# Fitting a minibinder to the helical face of a DUF3263 protein

Arginines, nonpolar side chains and polar amides lie close together on the helical surface of this DUF3263 domain-containing protein from Actinomycetes. A binder faces a mixed chemical problem there: covering greasy surface while leaving nearby charges and hydrogen-bonding groups with a partner or access to water.

Target sequence: MTDLTDRERAILDFEAAWWQQRGAKEDAIRAQFDLSPIRYTQILNRLLDRPEAIAYSPAVVNRLRRISRKAP

The starting minibinder, 94 residues long: SGLVKELEKVLEAAGGNKEAALAILRVIIEGTSDPRLRRNAEEAYRRVDAQPSFDSSDDRRRLYTLIDYVMRRPDERDRLLREITEAIRAALAQ

Structure prediction before any mutation:
């Protein structure tokens, strides 16, 4: 079992915030993480499969898993 | 070898363009041999098509997740990514 990196924790904290404007969220992703939305999504989806992410932020992970699991 | 980088470039240019999103989904629906991927892309298509704009964070994440799934399938990856890239370019040229 591997601890979350600083960036992985920052991603979970970022997802805890409410983003009403979708364009603002993607701009913030680029500014904060230096990632395109597609690359960020790849990282996020793999992070959601890790028990360390549940331990760190269970409400965020459960909410995002519900959305991801229902889509593909 | 630059196929993924080219796709990322055109995806950034497409942003929230609804016609580009629908074009991507049509390429996946018509081109994949994976029935689960086709079914999930069809559902995403119906959701995006039913809305006046492509603004939903969940629908955008769903689209990117489907593209990621294509990126991780070596059997049809390169063909589908090329077709997706061309479909985005065609949609943006409108």
């Amino acid at each position: 079992m591997t601890d979350l990196t600083d960036r992985e924790r920052a991603i979970l904290d970022f997802e805890a915030a409410w983003w009403q404007q979708r364009g603002a969220k993607e701009d913030a992703i680029r500014a904060q993480f230096d990632l395109s939305p597609i690359r960020y999504t790849q990282i996020l989806n793999r992070l959601l499969d890790r028990p360390e992410a549940i331990a760190y932020s269970p409400a965020v992970v459960n909410r995002l898993r519900r959305i991801s699991r229902k889509a593909p | 070898s630059g196929l993924v980088k080219e796709l990322e470039k055109v995806l950034e240019a497409a942003g929230g363009n609804k016609e580009a999103a629908l074009a991507i989904l049509r390429v996946i629906i018509e081109g994949t041999s994976d029935p689960r991927l086709r079914r999930n892309a069809e559902e995403a298509y119906r959701r995006v098509d039913a809305q006046p704009s492509f603004d939903s964070s969940d629908d955008r994440r769903r689209l990117y997740t489907l593209i990621d799934y294509v990126m991780r399938r070596p059997d049809e990856r390169d063909r589908l990514l090329r077709e997706i890239t061309e479909a985005i370019r065609a949609a943006l040229a409108q």

All structures and binding outcomes here were computed, and none was measured. Each step made changes to the parent, the best binder up to that point, and was compared with it.

## Helix 4 and the residues around it

Step 1 combined p.Ser56Phe with p.Asp68Gln, and predicted binding was greatly reduced. In the parent, loop residue Ser56 only grazed target Arg22, while Asp68 on helix 4 hydrogen-bonded to target Gln42 and formed a salt bridge with Arg46. Glutamine lacks the charge for that bridge, a plausible cost, although the variant had no reliable placement to inspect.

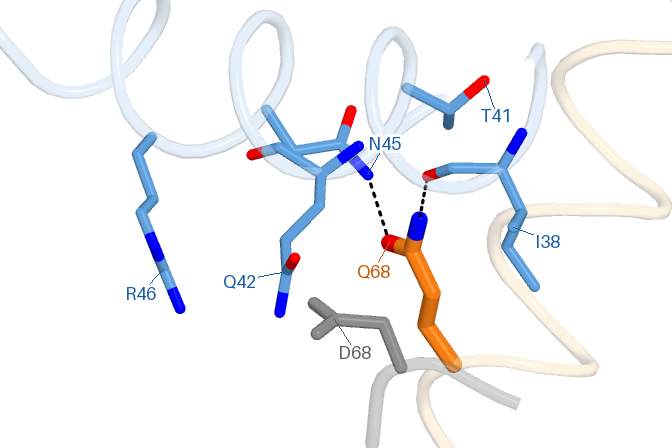
The p.Asp68Gln change near target Gln42, Asn45 and Arg46, with the old side chain gray, the new one orange and target residues blue. The close-ups each come from a single predicted structure, whose polar contacts are dashed; some don't hold up in repeat predictions, and the text doesn't count them.

With p.Asn40Glu and p.Arg62Ala in step 2, predicted binding was essentially unchanged. Position 40, on helix 3, moved its contact from target Pro72 to Lys70, and binder Asp55 settled against target Arg22. Neither residue at position 62 touched the target consistently. The parent was kept.

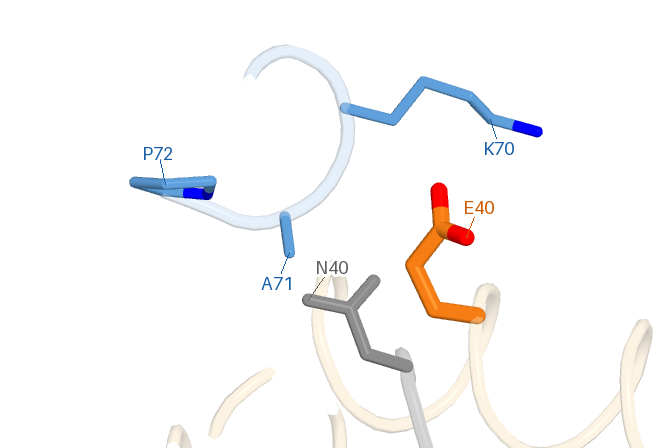
The p.Asn40Glu change beside target Lys70, Ala71 and Pro72.

Step 3, p.Asp55Glu with p.Asp68Tyr, made the modelled interaction much weaker and left its geometry uncertain. The loop change preserved a charge that had scarcely reached target Arg22. Tyrosine, however, put a bulky neutral ring where a small acid had paired with target Arg46, making it the likelier culprit.

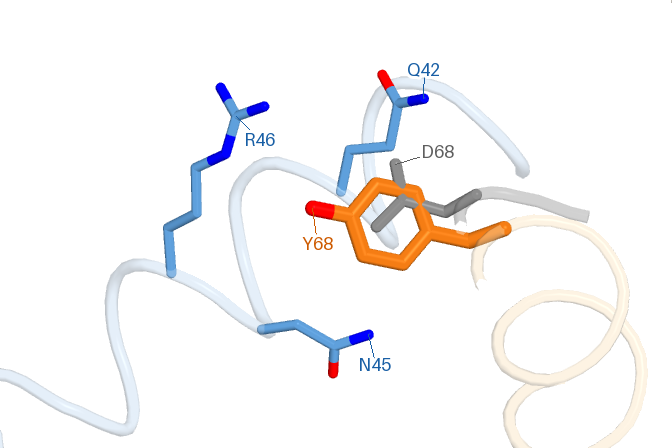
The p.Asp68Tyr change with target Gln42, Asn45 and Arg46.

In step 4, p.Arg62Ala and p.Arg72Asp sharply reduced predicted binding. Arg72 on helix 4 had rested against target Arg46, positive beside positive, so an acid might have seemed a natural fit. Yet no dependable complex emerged. Ala62 had been tolerated in step 2, which casts suspicion on Asp72, but the contacts do not explain the loss.

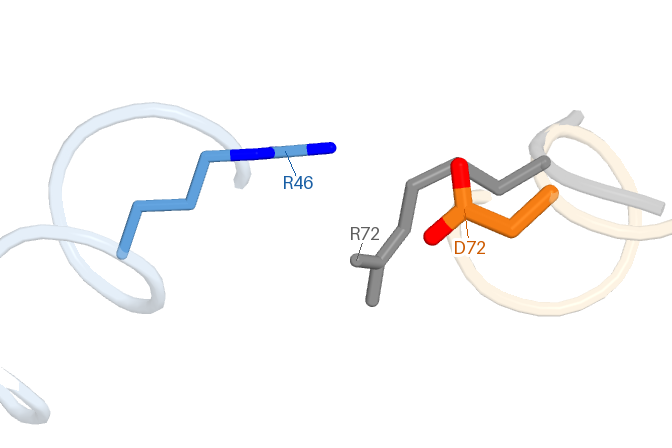
The p.Arg72Asp change near target Arg46, overlaid on the earlier design's pose.

## The surface around target Ile38

Step 5 paired p.Glu8Met with p.Phe54Leu, and the modelled interaction became far weaker. Glu8 on helix 1 had leaned on target Ile38, and Phe54 had only brushed target Arg22. Methionine could in principle suit an isoleucine neighbor, but the variant had no credible binding position, and either change could have been responsible.

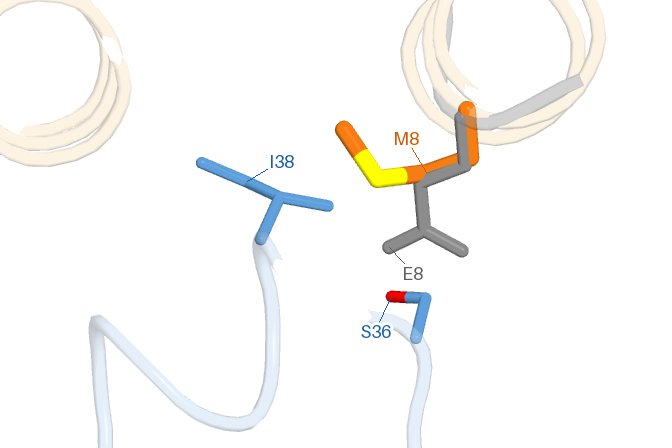
The p.Glu8Met change near target Ser36 and Ile38, overlaid on the earlier design's pose.

Predicted binding was reduced by p.Glu8Leu and p.Arg60Tyr in step 6. Arg60 on helix 4 had sat near the like-charged target Arg22 but also formed a salt bridge with target Glu26. Tyrosine removed both the repulsion and the attraction, while leucine removed the acid beside target Ile38. With the docking uncertain, these effects could not be separated.

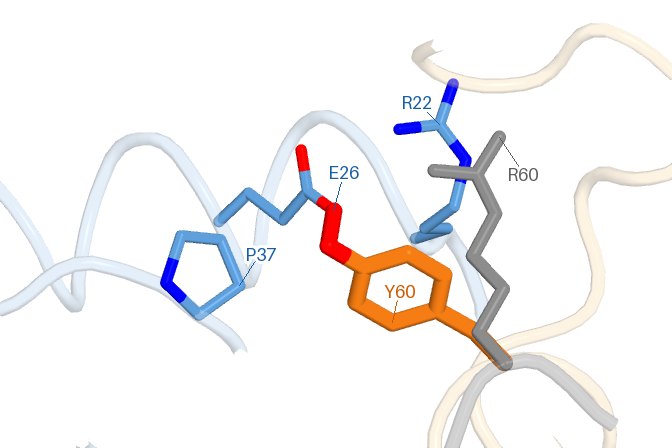
The p.Arg60Tyr change among target Arg22, Glu26 and Pro37.

Step 7 introduced p.Tyr64Phe and p.Met71Arg on helix 4, greatly reducing predicted binding. Tyr64 had covered target Pro37, Ile38 and Thr41, and Met71 had lightly touched Ile38 and Gln42. No trustworthy arrangement remained. Phenylalanine kept the ring, so the lost hydroxyl or the added positive charge near an arginine-rich surface may have mattered.

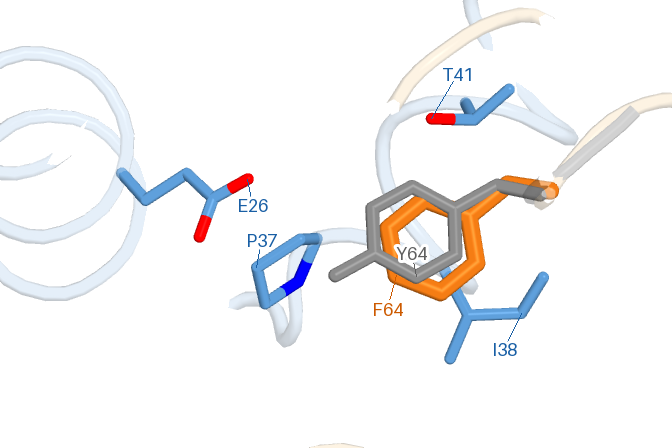
The p.Tyr64Phe change near target Glu26, Pro37, Ile38 and Thr41, overlaid on the earlier design's pose.

For step 8, p.Glu8Arg and p.Leu11Met gave a much weaker modelled interaction, without a well-defined complex. Both original helix 1 residues had rested on target Ile38. Reversing one charge and swapping a branched side chain for a more flexible one may have unsettled that patch.

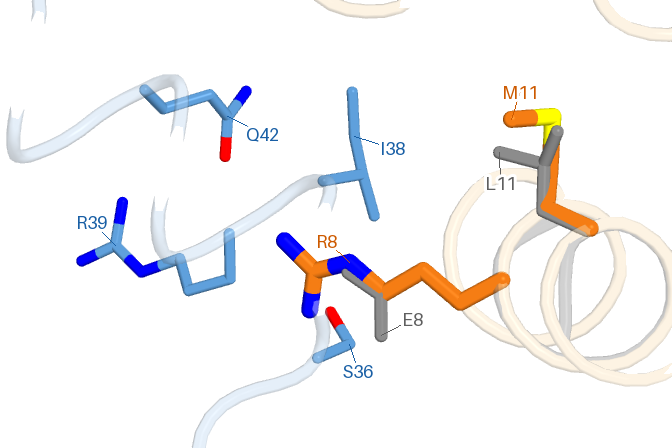
The p.Glu8Arg and p.Leu11Met changes near target Ser36, Ile38, Arg39 and Gln42, overlaid on the earlier design's pose.

## Charged side chains along helices 1 and 4

Step 9 brought together p.Glu12Trp and p.Asp68Gln, and predicted binding fell steeply. Glu12 on helix 1 had paired with target Arg30, and Asp68 with target Arg46. Neither replacement can form a salt bridge, which may be why the binder found no convincing placement.

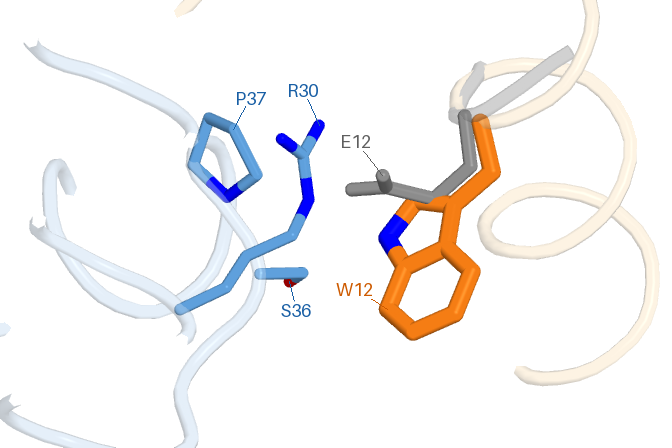
The p.Glu12Trp change near target Arg30, Ser36 and Pro37, overlaid on the earlier design's pose.

The modelled interaction was also far weaker with p.Arg60Tyr and p.Asp68Met in step 10, and its geometry was unresolved. These changes removed the charges facing target Glu26 and Arg46, and methionine was a poor substitute for the hydrogen bond to Gln42. Every replacement of Asp68 so far had accompanied a large loss, though always alongside another change.

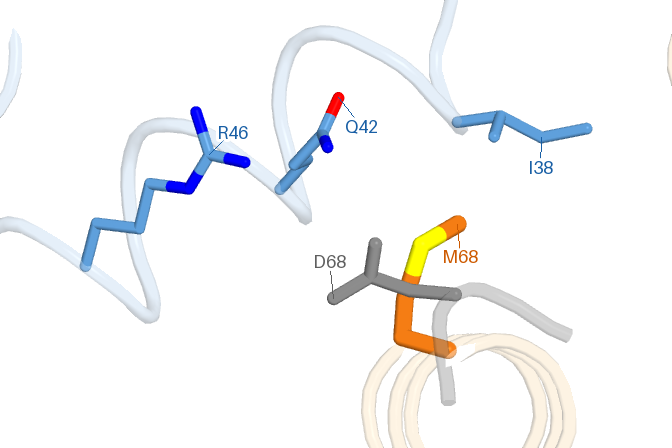
The p.Asp68Met change with target Ile38, Gln42 and Arg46.

In step 11, p.Phe54Gln plus p.Arg72Ile left predicted binding greatly reduced, with no reliable docking. Isoleucine removed the like-charge contact with target Arg46, but its branched side chain is less favorable in a helix. Phe54, though marginal at the interface, might also have supported the binder's own fold.

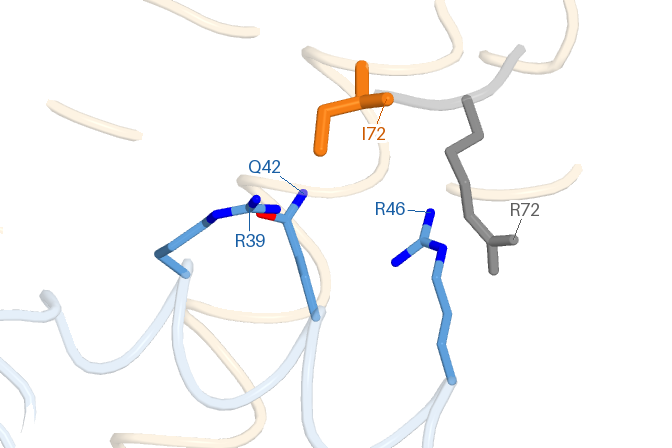
The p.Arg72Ile change near target Arg39, Gln42 and Arg46, overlaid on the earlier design's pose.

Step 12 tested p.Val10Ala with p.Arg72Gln, and predicted binding improved. Position 10 on helix 1 had no lasting target contact before or after, while Gln72 only skimmed target Arg46. Relief of repulsion may have helped, but Asp and Ile had also removed that positive charge. Glutamine's neutral, polar, helix-friendly character may have been the difference, or Ala10 may have contributed. Both changes entered the new parent.

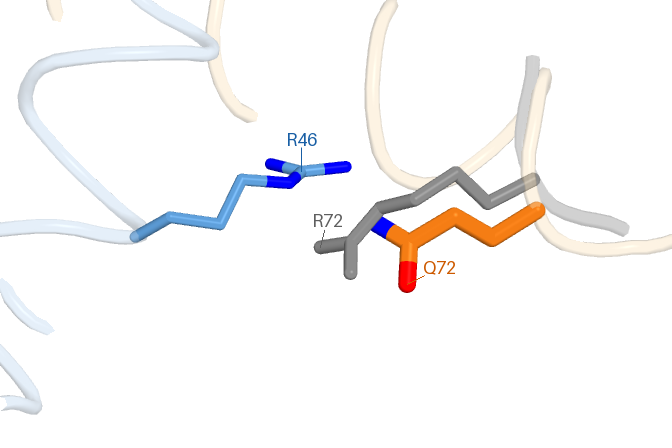
The p.Arg72Gln change beside target Arg46.

Step 13 applied p.Glu8Arg and p.Arg60Glu to that parent, and the modelled interaction weakened dramatically. Glu8 had still lain against target Ile38, and Arg60 had still bridged to target Glu26. No clear complex formed, but in the old arrangement Glu60 would face another acid and Arg8 would approach target Arg39.

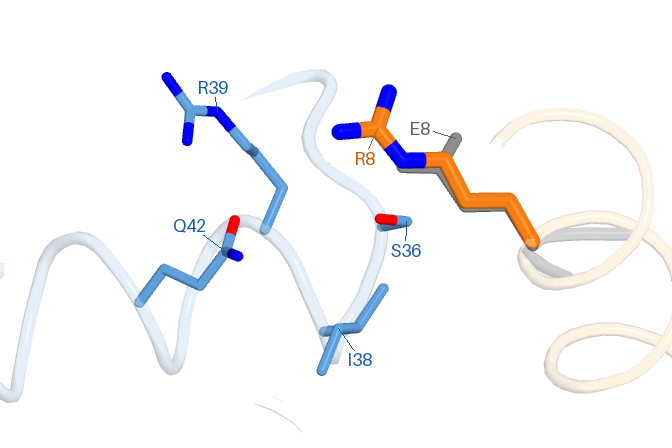
The p.Glu8Arg change near target Ser36, Ile38, Arg39 and Gln42, overlaid on the earlier design's pose.

## Contacts with target Ile38 and Ile67

A large drop in predicted binding followed p.Glu8Ile and p.Asp58Val in step 14. Glu8 and helix 4's Asp58 had touched target Ile38 and Ile67, respectively. Nonpolar replacements gave no dependable complex, perhaps because the acids also complemented the target's positive charge.

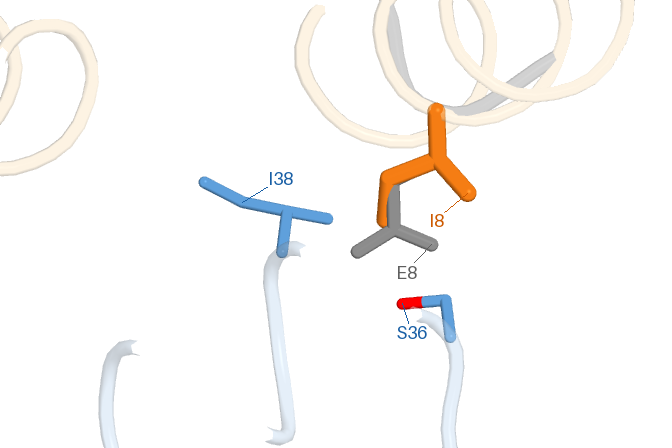
The p.Glu8Ile change near target Ser36 and Ile38, overlaid on the earlier design's pose.

Step 15, p.Asn40His with p.Ile67Lys, greatly weakened the modelled interaction and left the binder's position in doubt. Asn40 had made only glancing contact with target Lys70 and Ala71, whereas binder Ile67 on helix 4 had nestled against target Ile38. Putting a charge into that nonpolar contact was probably the larger cost.

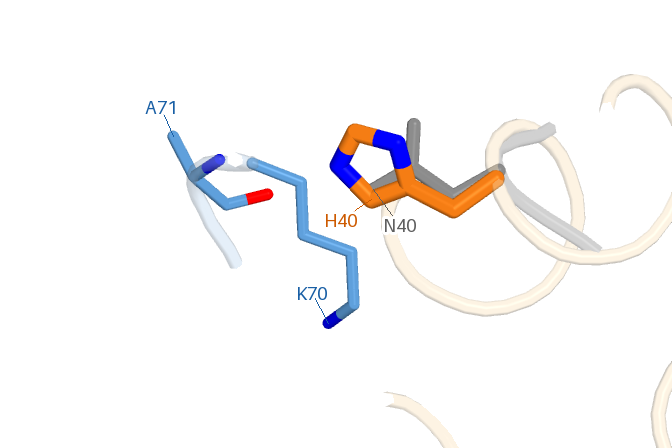
The p.Asn40His change near target Lys70 and Ala71, overlaid on the earlier design's pose.

With p.Glu8Arg and p.Glu12Ala in step 16, predicted binding was again far lower, and no placement was convincing. In this parent Glu12 had hardly reached target Arg30, while Glu8 lay on target Ile38. Arg8 had now featured in large losses with different partners, suggesting that a positive charge was unwelcome there.

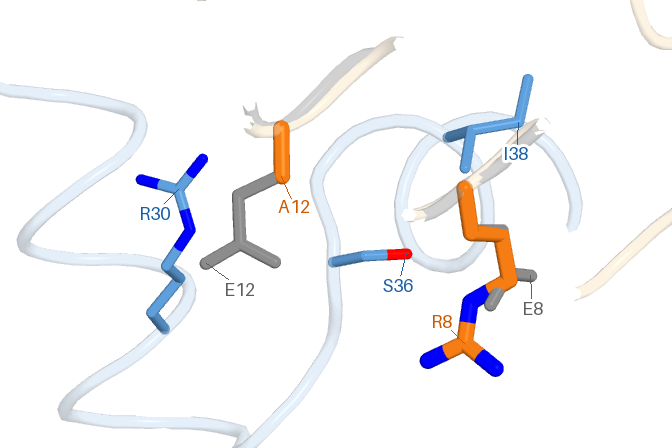
The p.Glu8Arg and p.Glu12Ala changes near target Arg30, Ser36 and Ile38, overlaid on the earlier design's pose.

Step 17 made p.Arg61Tyr and p.Met71Leu on helix 4, and the modelled interaction became much stronger. Arg61 had hydrogen-bonded to target Asn45, Ser68 and the backbone of Leu64, and had rested on Leu64. Tyr61 kept hydrogen bonds to Asn45 and Ser68 while fitting among target Thr41, Leu44, Leu64 and Ile67. A ring with a polar tip suits such a mixed pocket and probably drove the gain, although it was not tested alone. Leu71, like Met71, touched the target only lightly.

Elsewhere, binder Glu8 gained a hydrogen bond to target Ser36, Asp58 a salt bridge with target Arg63, and Arg62 a contact with target Ile67. Both changes were carried forward.

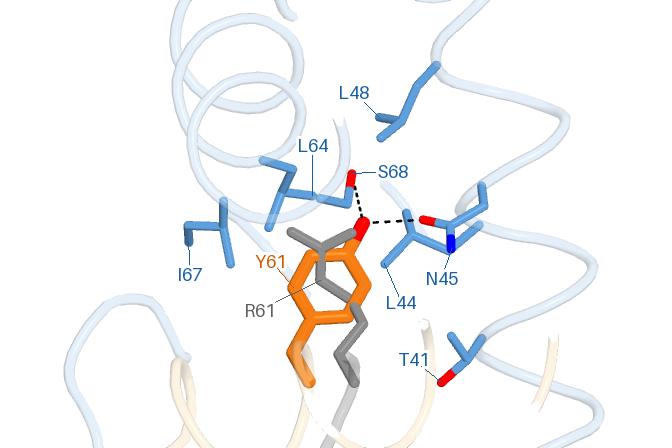
The p.Arg61Tyr change among target Thr41, Leu44, Asn45, Leu48, Leu64, Ile67 and Ser68.

## The rim of the interface

In step 18, p.Glu43Gln and p.Arg62Ser reduced predicted binding. Glu43 on helix 3 had formed a salt bridge with target Lys70, which neutral Gln43 merely brushed, and the shorter Ser62 gave up most of the contact with target Ile67. Binder Arg39 picked up target Pro72, but Tyr61 lost its hydrogen bond to target Ser68. Position 62, apparently dispensable earlier, may have mattered in this parent.

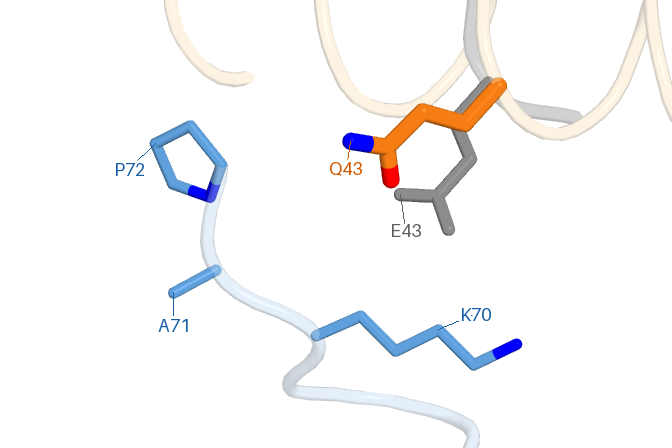
The p.Glu43Gln change beside target Lys70, Ala71 and Pro72.

Step 19 combined p.Glu8Asp and p.Glu12Lys, and predicted binding was greatly reduced. Glu8 had engaged target Ser36 and Arg39, but the binder shifted and Asp8 paired with target Arg66 instead. Lys12 made no persistent contact where Glu12 had rested on target Arg30. Shorter reach at position 8 or repulsion at position 12 could explain the move.

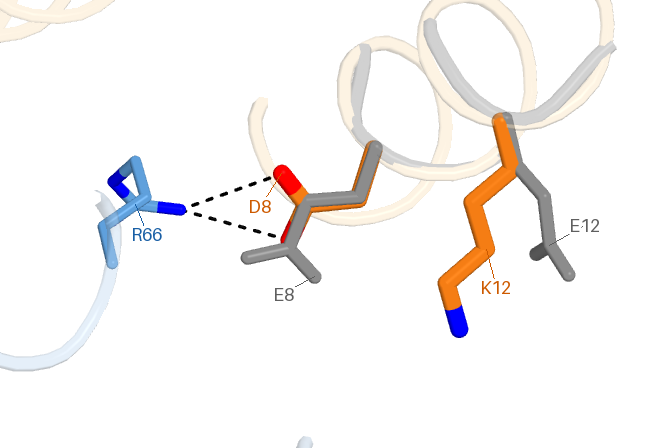
The p.Glu8Asp and p.Glu12Lys changes with target Arg66, showing the old binder overlaid on the new pose.

## The interface as a whole

The best design came from step 17 and carried p.Val10Ala, p.Arg61Tyr, p.Met71Leu and p.Arg72Gln. Its predicted binding was greatly improved over the start, with a confidently modelled interface.

Final sequence: SGLVKELEKALEAAGGNKEAALAILRVIIEGTSDPRLRRNAEEAYRRVDAQPSFDSSDDRYRLYTLIDYVLQRPDERDRLLREITEAIRAALAQ

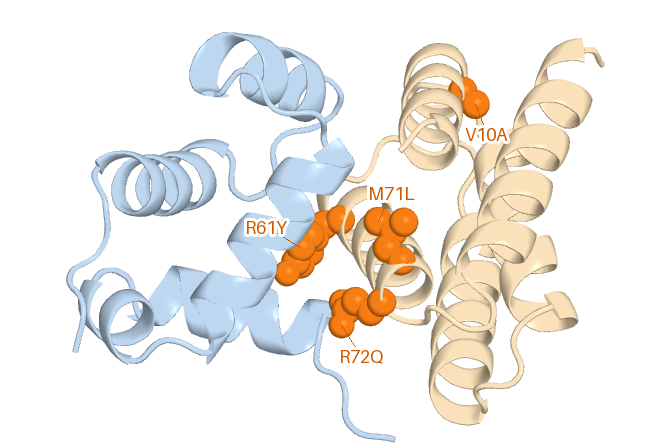
The final complex, with the target pale blue, the binder pale orange and side chains that differ from the start as orange spheres.

The predictions favor an interface carried by binder helix 4. They support tyrosine at position 61, for the pocket between target Asn45 and Leu64, and Tyr64 over target Pro37, Ile38 and Thr41. Nonpolar Leu7, Leu11 and Ile67 were retained around target Ile38, and Thr65 supplied a hydrogen bond to target Asn45.

Around that core, the predictions favor matched polar groups: binder Glu8 for target Ser36 and Arg39, Glu12 near Arg30, Glu43 for Lys70, Asp58 for Arg63, Arg60 for Glu26 and Asp68 for Gln42. At binder position 72, glutamine fared best.

Because changes came in pairs, these preferences are inferences. The predictions argue against positive charges at binder positions 8, 12, 67 and 71, against an acid at 60, and against trading interface acids for greasy side chains simply because a nonpolar target residue lies nearby.